# A nanobody against Streptomyces Immunity protein 35

A tyrosine in a loop of the target, Immunity protein 35 from Streptomyces, marked the modelled binding site, where it met both CDR1 and CDR3 of a nanobody. All structures and outcomes here were computed, and none was measured in an experiment.

Target sequence (possibly a single domain): MPPDTPTPPTTPEQALAIVRSRYAQPRLPDGTPAPLHVHEFDIGYLVYATLPPIADASGRPRPAAPGGSKVIVAKDTGETVAVPNYPVETAIALYRRQARQ

Starting nanobody: QVQLQESGGGLVQPGGSLRLSCAASGSIQDMPLEGWYRQAPGKQRELVAAIAVRFHIQYADSVKGRFTISRDNAKNTVYLQMNSLKPEDTAVYYCTATRGIHEIMYWGQGTQVTVSS

Predicted starting complex, target first:
């Protein structure tokens, strides 16, 4: 079993630092890093990126294509899990369900 | 860089089975999210199955109970076992891997699955 080195985060900033050290941050169309956001909940921090919608050929926005992940950092261990890019509340609900097991 | 190579696609009758394989090369150690997507003609790519390390296996509702994703760490290979195949499963299947937030970093070239009488 590989050693576990994460330090449990106590702030959103610490959770964000863990995620930046382990996951690739996407880029905006201009090449700059896309903003990362942290949603704190009782047992963890949910970290995700915001990117602009992709417009179709007519200039209308299309729904975001499925892909990538949101990342949850556990408050008690600092361990991370990736989830498919669900809405915030869905990702948290799934995480809570797995954490009770 | 990571390269993904699918195999195992083909033509099969309804009710049949196929097993897709995705062999990875390069620096793929500890990818937190791996999966299979599919794209039928004229449709958008959709998630079929994903395996999130130490967390969760997710399936599209349309394949639950029929498809199984698994990983062989020694061979660095991800599988999709597809049973009880239906014509609506006809699509190009892509394996994926990512350590990216929001984005999928690596896609295979795709393998065709055709389910037809």
């Amino acid at each position: 079993m590989p050693p576990d080195t994460p330090t449990p985060p106590t702030t959103p900033e610490q959770a964000l630092a863990i995620v930046r050290s382990r996951y690739a941050q996407p880029r905006l169309p201009d090449g700059t890093p896309a903003p990362l956001h942290v949603h704190e909940f009782d047992i963890g921090y949910l970290v995700y990126a915001t990117l602009p919608p992709i417009a179709d050929a007519s200039g209308r926005p299309r729904p975001a294509a499925p892909g990538g992940s949101k990342v949850i950092v556990a408050k008690d261990t600092g361990e991370t899990v990736a989830v498919p890019n669900y809405p915030v509340e869905t990702a948290i609900a799934l995480y809570r369900r797995q954490a009770r097991q | 860089q990571v390269q993904l190579q699918e195999s195992g696609g083909g033509l099969v009758q309804p009710g049949g089975s196929l097993r897709l394989s995705c062999a990875a090369s390069g620096s793929i150690q500890d990818m937190p999210l791996e999966g299979w997507y599919r794209q039928a003609p004229g449709k958008q790519r959709e998630l079929v199955a994903a395996i999130a390390v130490r967390f969760h296996i997710q399936y599209a509702d349309s394949v639950k109970g029929r498809f199984t994703i698994s990983r062989d760490n020694a061979k660095n290979t991800v599988y999709l076992q597809m049973n009880s195949l239906k014509p609506e499963d006809t699509a190009v299947y892509y394996c994926t891997a990512t350590r990216g937030i929001h984005e999928i970093m690596y896609w295979g070239q795709g393998t065709q699955v055709t389910v037809s009488s």

Numbering runs sequentially along each chain and follows no antibody scheme. Every edit was made in the nanobody, and each trial was built on and compared with the running best, initially the starting design.

## Trial 1: p.Gln58Met

Gln58 in CDR2 rested against the target's Tyr86. Following p.Gln58Met, the complex was predicted to be about equally stable, and the edit was not kept. Methionine lay against the target's Pro84 instead, apparently trading one contact for another of similar worth.

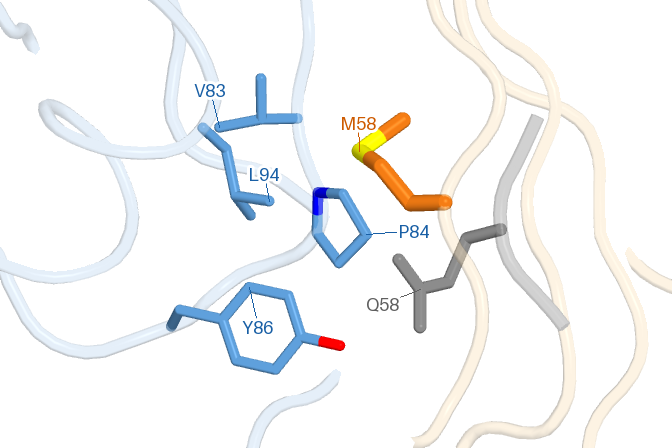
The p.Gln58Met edit near target Pro84 and Tyr86, with the old side chain gray, the new one orange and target residues blue. Dashes in these pictures mark polar contacts in a single prediction; the text goes by what most predictions agree on, which may be fewer bonds.

## Trial 2: p.Ile101Leu

Ile101 in CDR3 nestled among the target's Val19, Tyr23, Leu36 and Tyr48 and formed a backbone hydrogen bond with its Ala24. The predicted effect of p.Ile101Leu was strongly unfavorable for binding, and isoleucine stayed. No reliable binding arrangement emerged. Leucine is the same size but branches farther from the backbone, which suggested that this pocket selected for shape.

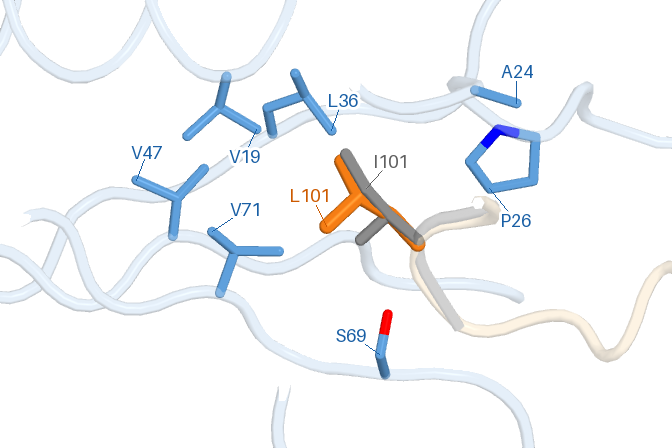
The p.Ile101Leu edit among target Val19, Ala24 and Leu36.

## Trial 3: p.Leu33Pro

Leu33 in CDR1 touched the target's Ser69 and Pro84. In the prediction, p.Leu33Pro heavily disfavored complex formation, so it was dropped. The variant could not be placed with confidence. Proline has less reach and restricts the backbone, and either property might have disturbed the fit.

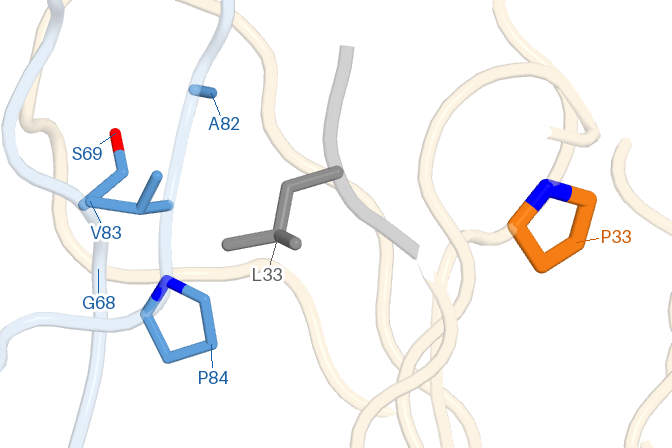
The p.Leu33Pro edit beside target Ser69 and Pro84.

## Trial 4: p.Pro32Val

Pro32 in CDR1 lay against the target's Tyr23. Following p.Pro32Val, the modelled complex was far less stable, and proline was retained. The variant's position was uncertain. Proline stacks well on aromatic rings and stiffens loops, and valine may have replaced neither function.

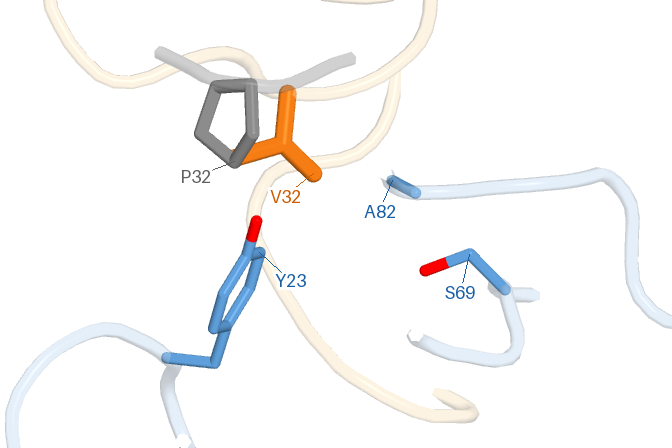
The p.Pro32Val edit near target Tyr23.

## Trial 5: p.His56Gln

His56 in CDR2 only grazed Leu94 and Gln98 on a target helix. The computed effect of p.His56Gln was roughly neutral for binding, leaving the running best unchanged. The new glutamine settled against the target's Gln98, while the nanobody's Phe55 lost contact with the target's Tyr95. Gain and loss may have cancelled.

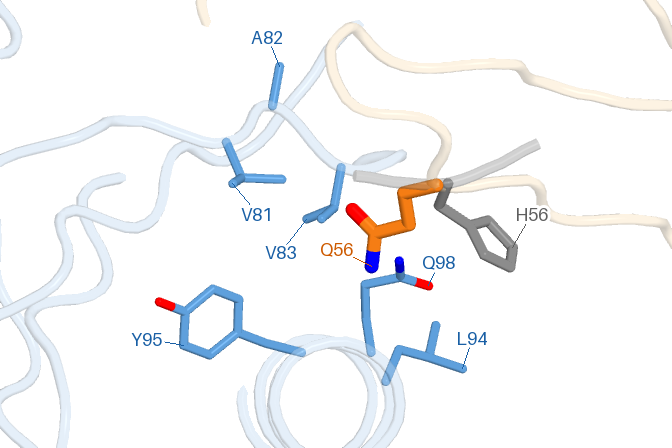
The p.His56Gln edit near target Leu94, Tyr95 and Gln98.

## Trial 6: p.Phe55Asn and p.Gln58Ile

Phe55 in CDR2 covered a largely hydrophobic target patch: Val81 and Val83 on a strand, and Leu94, Tyr95 and Gln98 on the helix. Gln58 touched the target's Tyr86. The pair was predicted to disfavor complex formation sharply and was discarded. No dependable model of the complex resulted. A small polar asparagine seemed ill suited to that patch, but neither edit was tested alone.

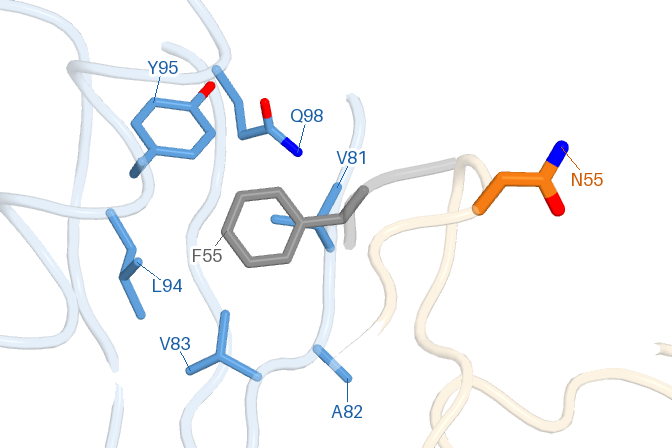
The p.Phe55Asn edit facing target Val81, Val83, Leu94 and Tyr95.

## Trial 7: p.Arg99Val

Arg99 in CDR3 leaned on the target's Tyr23 and hydrogen-bonded to the backbone of its Arg22 and Ala24. Following p.Arg99Val, the predicted complex was much less stable, and arginine stayed. The nanobody had no well-defined placement. Valine could in principle preserve the backbone bond to Ala24, so the loss of a long, polar side chain was a plausible cause.

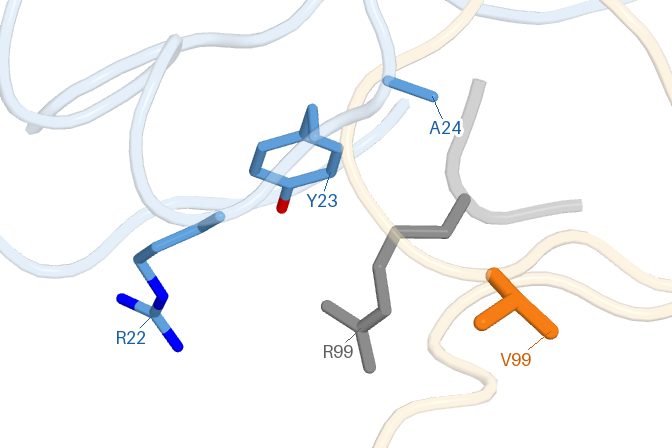
The p.Arg99Val edit beside target Arg22, Tyr23 and Ala24.

## Trial 8: p.Phe55Met

This edit replaced the CDR2 ring that spanned the target's strand and helix patch. The predicted effect of p.Phe55Met was about neutral for binding, and it was not adopted. Methionine merely brushed the target's Gln98, but the nanobody's Arg54 gained a salt bridge to the target's Glu79, and its Gln58 reached the target's Leu94. These contacts may have compensated for the ring.

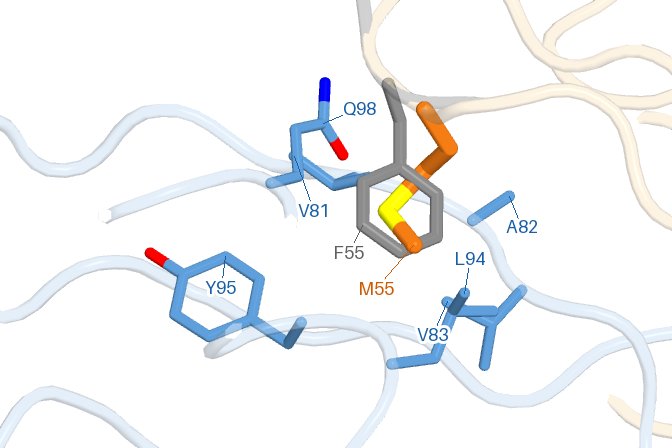
The p.Phe55Met edit near target Val83, Leu94 and Gln98.

## Trial 9: p.Phe55Leu and p.Arg99Pro

These edits altered CDR2 at the hydrophobic patch and CDR3 along the target's Arg22 to Ala24. Together they strongly disfavored complex formation in the model and were not kept. No trustworthy arrangement was found. Proline lacks both arginine's reach and a backbone NH, making it a suspect given the valine result, although Leu55 could have contributed.

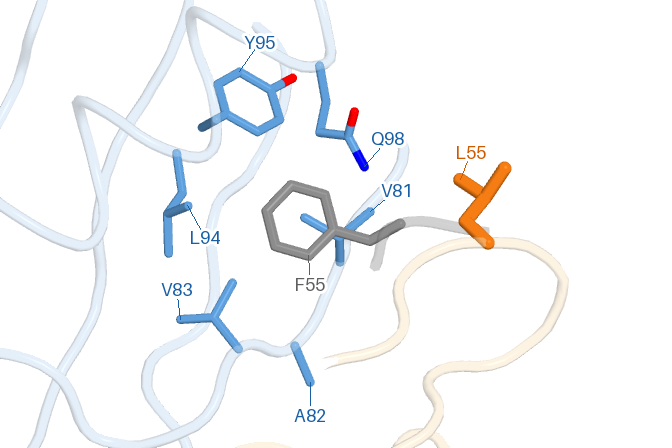
The p.Phe55Leu edit facing target Val81, Val83 and Tyr95.

## Trial 10: p.Leu33Phe and p.Gly100Ser

Leu33 touched the target's Ser69 and Pro84, and the backbone of Gly100 in CDR3 hydrogen-bonded to the same serine. Following both edits, the computed complex was far less stable, and both were dropped. The binding geometry was unresolved. Two larger side chains might have crowded this region, but their effects could not be separated.

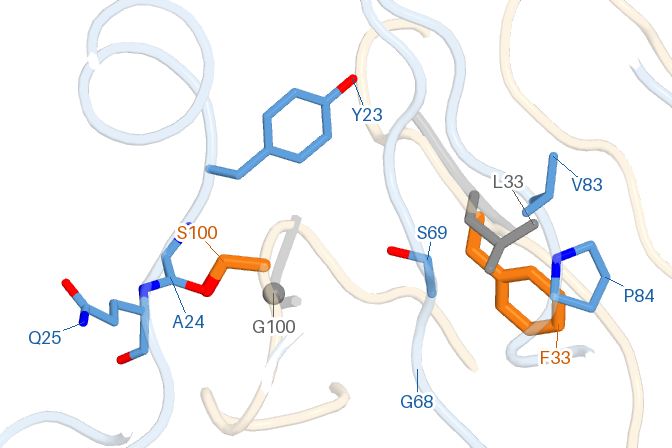
The p.Leu33Phe and p.Gly100Ser edits near target Ala24, Ser69 and Pro84.

## Trial 11: p.Phe55Gly and p.His102Arg

Phe55 covered the hydrophobic patch. His102 in CDR3 touched the target's Leu51 and hydrogen-bonded to its Asn85 and the backbone of its Ser69. The pair's predicted effect was highly unfavorable for binding, so the running best stood. The model offered no convincing complex. Glycine removed a side chain entirely, while arginine put a long, charged one in place of a compact ring; either might have been responsible.

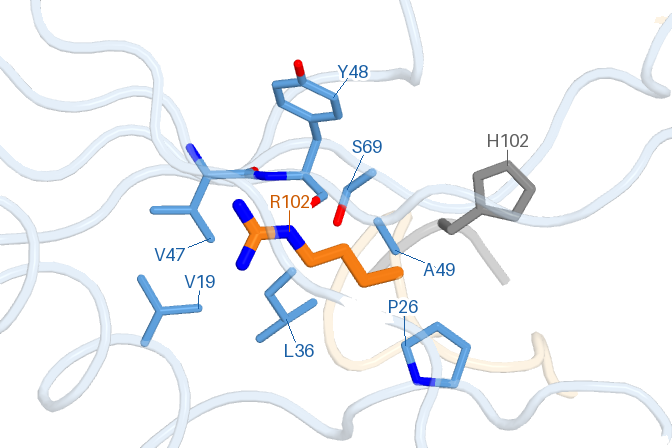
The p.His102Arg edit near target Tyr48, Ala49 and Ser69.

## Trial 12: p.Phe55Met and p.Ile101Val

Here both the ring on the target's hydrophobic patch and the isoleucine in its Tyr23 pocket were replaced. The combination was predicted to disfavor complex formation greatly and was set aside. Its placement remained doubtful. Because p.Phe55Met alone had been neutral, the evidence pointed to Val101, which is one carbon shorter and may have underfilled the pocket.

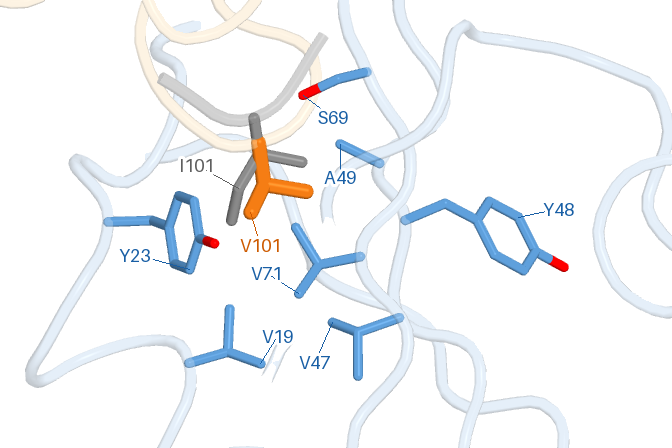
The p.Ile101Val edit among target Val19, Tyr23 and Tyr48.

## Trial 13: p.Ala52Met and p.Gly100Ala

Ala52 in CDR2 scarcely reached the target's Ala82, and Gly100 offered a backbone hydrogen bond to the target's Ser69. Following these edits, the complex was predicted to be more stable, and the variant became the running best.

Met52 reached the target's Val83, Pro84 and Leu94, while Ala100 kept the hydrogen bond and added contact with the target's Ala24. The nanobody's Leu33 and Gln44 gained contacts with the target's Ala82 and Pro63, respectively. Its Phe55 lost the target's Val83, and its Arg99 lost the bond to the target's Arg22. Both edits plausibly filled spare space with nonpolar atoms, but neither could be credited alone.

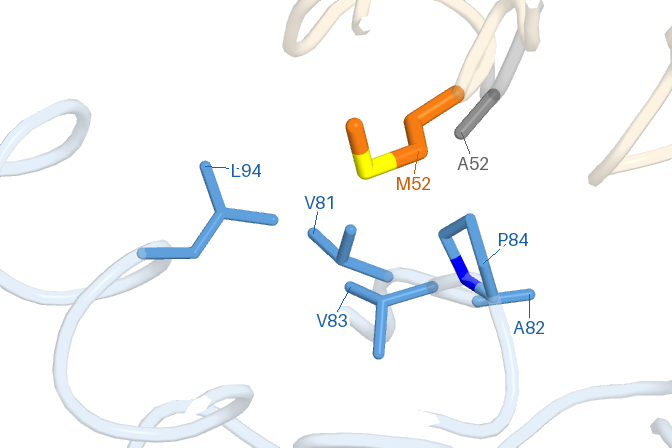
The p.Ala52Met edit beside target Val83, Pro84 and Leu94.

## Trial 14: p.Ile101Leu

In the new running best, Ile101 still contacted the target's Val19, Tyr23, Leu36 and Tyr48. The computed effect of p.Ile101Leu was again strongly unfavorable for binding, and it was dropped. No credible placement emerged, suggesting that the gains elsewhere had not relaxed the pocket's shape preference.

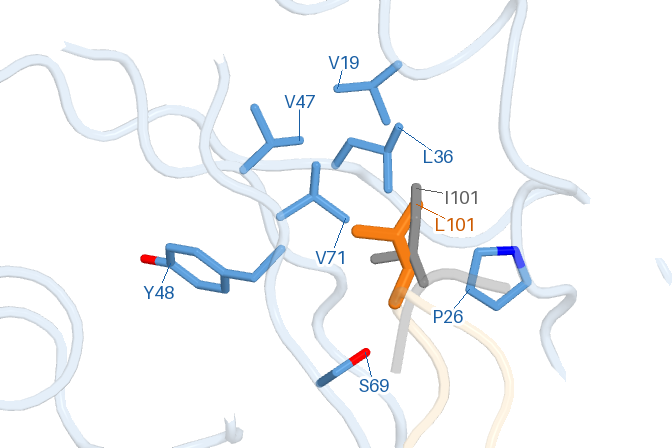
The p.Ile101Leu edit among target Val19, Leu36 and Tyr48.

## Trial 15: p.Ile101Phe

This edit put an aromatic ring in place of the isoleucine in that same pocket. In the prediction, p.Ile101Phe severely disfavored complex formation, and isoleucine remained. The complex could not be modelled reliably. With smaller, equal-sized and larger replacements all faring poorly, hydrophobicity alone seemed insufficient.

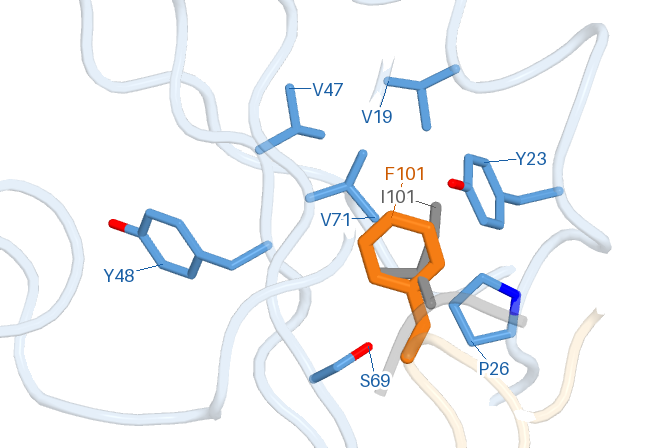
The p.Ile101Phe edit among target Val19, Tyr23 and Tyr48.

## Trial 16: p.Met52Phe

Met52 lay against the target's Val83, Pro84 and Leu94. Following p.Met52Phe, the modelled complex was more stable, and this became the running best, with Ala100 carried forward.

The ring covered the target's Ala82, Val83 and Pro84. The nanobody's Phe55 regained the target's Val83, and its framework Leu47 met the target's Pro66. In CDR1, Leu33 exchanged the target's Ser69 and Ala82 for Gly68, and Pro32 lost a contact with Ala82. A flat, rigid ring probably fitted this nonpolar strand better than flexible methionine.

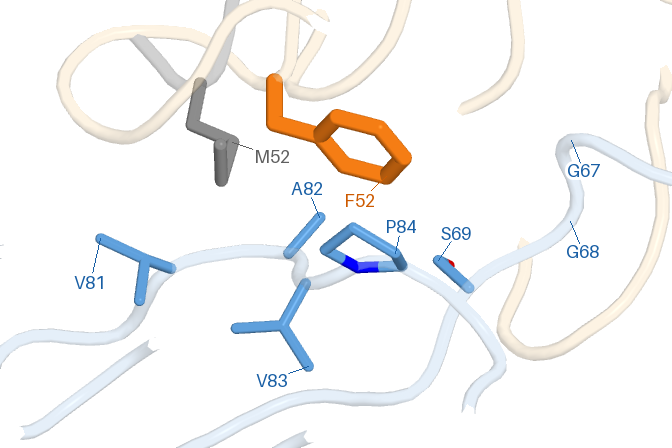
The p.Met52Phe edit over target Ala82, Val83 and Pro84.

## Trial 17: p.Asp30Asn and p.Phe52Tyr

Asp30 in CDR1 had no lasting target contact, while Phe52 covered the target's Ala82 to Pro84. The pair's predicted effect was about neutral for binding, and it was not adopted. Asn30 also made no consistent contact. Tyr52 preserved the ring contacts, touched the target's Ser69 and hydrogen-bonded to the backbone of its Gly68. The cost of taking the hydroxyl out of water may have offset that bond.

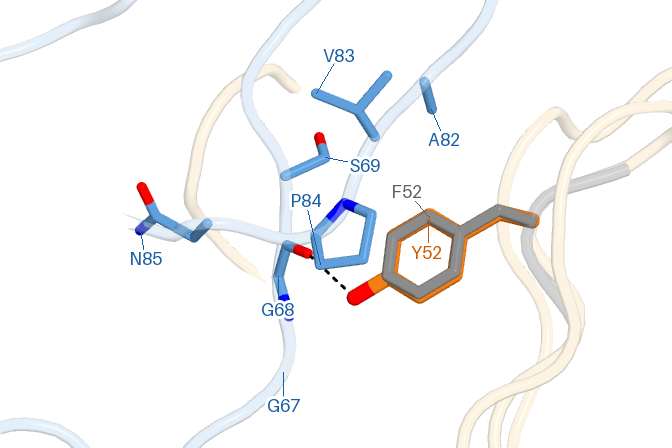
The p.Phe52Tyr edit near target Gly68, Ser69 and Pro84.

## Trial 18: p.Phe52Leu and p.Phe55Trp

Phe52 and Phe55 shared the target's Val83 and Pro84, with Phe55 also reaching its Val81 and the helix. The two edits were predicted to disfavor complex formation strongly and were discarded. No clear binding arrangement remained. Leucine may have covered too little surface, or tryptophan may have been too bulky.

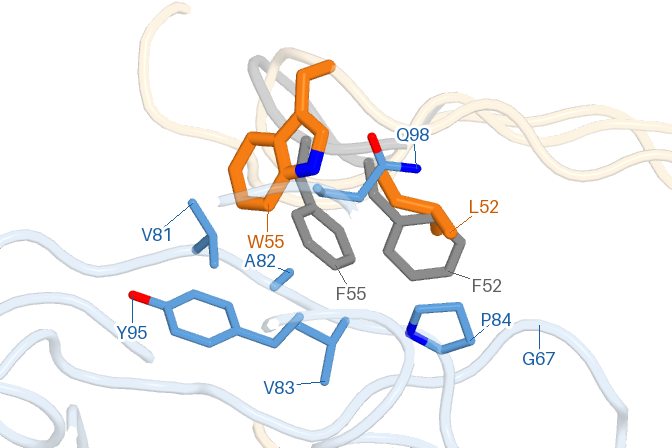
The p.Phe52Leu and p.Phe55Trp edits near target Val83, Pro84 and Tyr95.

## What the target wanted from a binder

The best design overall came from trial 16 and differed from the start by p.Ala52Phe and p.Gly100Ala. Its predicted binding was far better than that of the start, although confidence in the modelled interface was only moderate.

Final nanobody: QVQLQESGGGLVQPGGSLRLSCAASGSIQDMPLEGWYRQAPGKQRELVAAIFVRFHIQYADSVKGRFTISRDNAKNTVYLQMNSLKPEDTAVYYCTATRAIHEIMYWGQGTQVTVSS

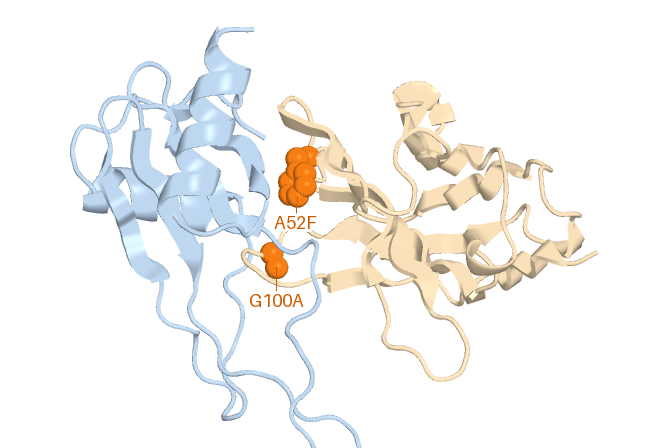
The whole final complex, with the target pale blue, the nanobody pale orange and side chains that differ from the start as orange spheres.

Around the target's Tyr23, the predictions favored a precise fit from the nanobody: Ile101 in the pocket, rigid Pro32 against the tyrosine and long Arg99 alongside. Small Ala100 suited the space by the target's Ala24, and His102 held hydrogen bonds to its Ser69 and Asn85, though neither position was edited alone.

Over the target's Val81 to Pro84, the predictions favored an aromatic ring at nanobody position 52, with phenylalanine sufficient and tyrosine apparently tolerated. Phe55 extended this cover to the helix, although methionine had done about as well in the starting design. Positions 56 and 58 each accepted a substitution without benefit.

The predictions argued against leucine, phenylalanine and probably valine at 101, valine at 32 or 99, and proline at 33. They favored preserving the shapes around the Tyr23 pocket while adding nonpolar contact where the target left room.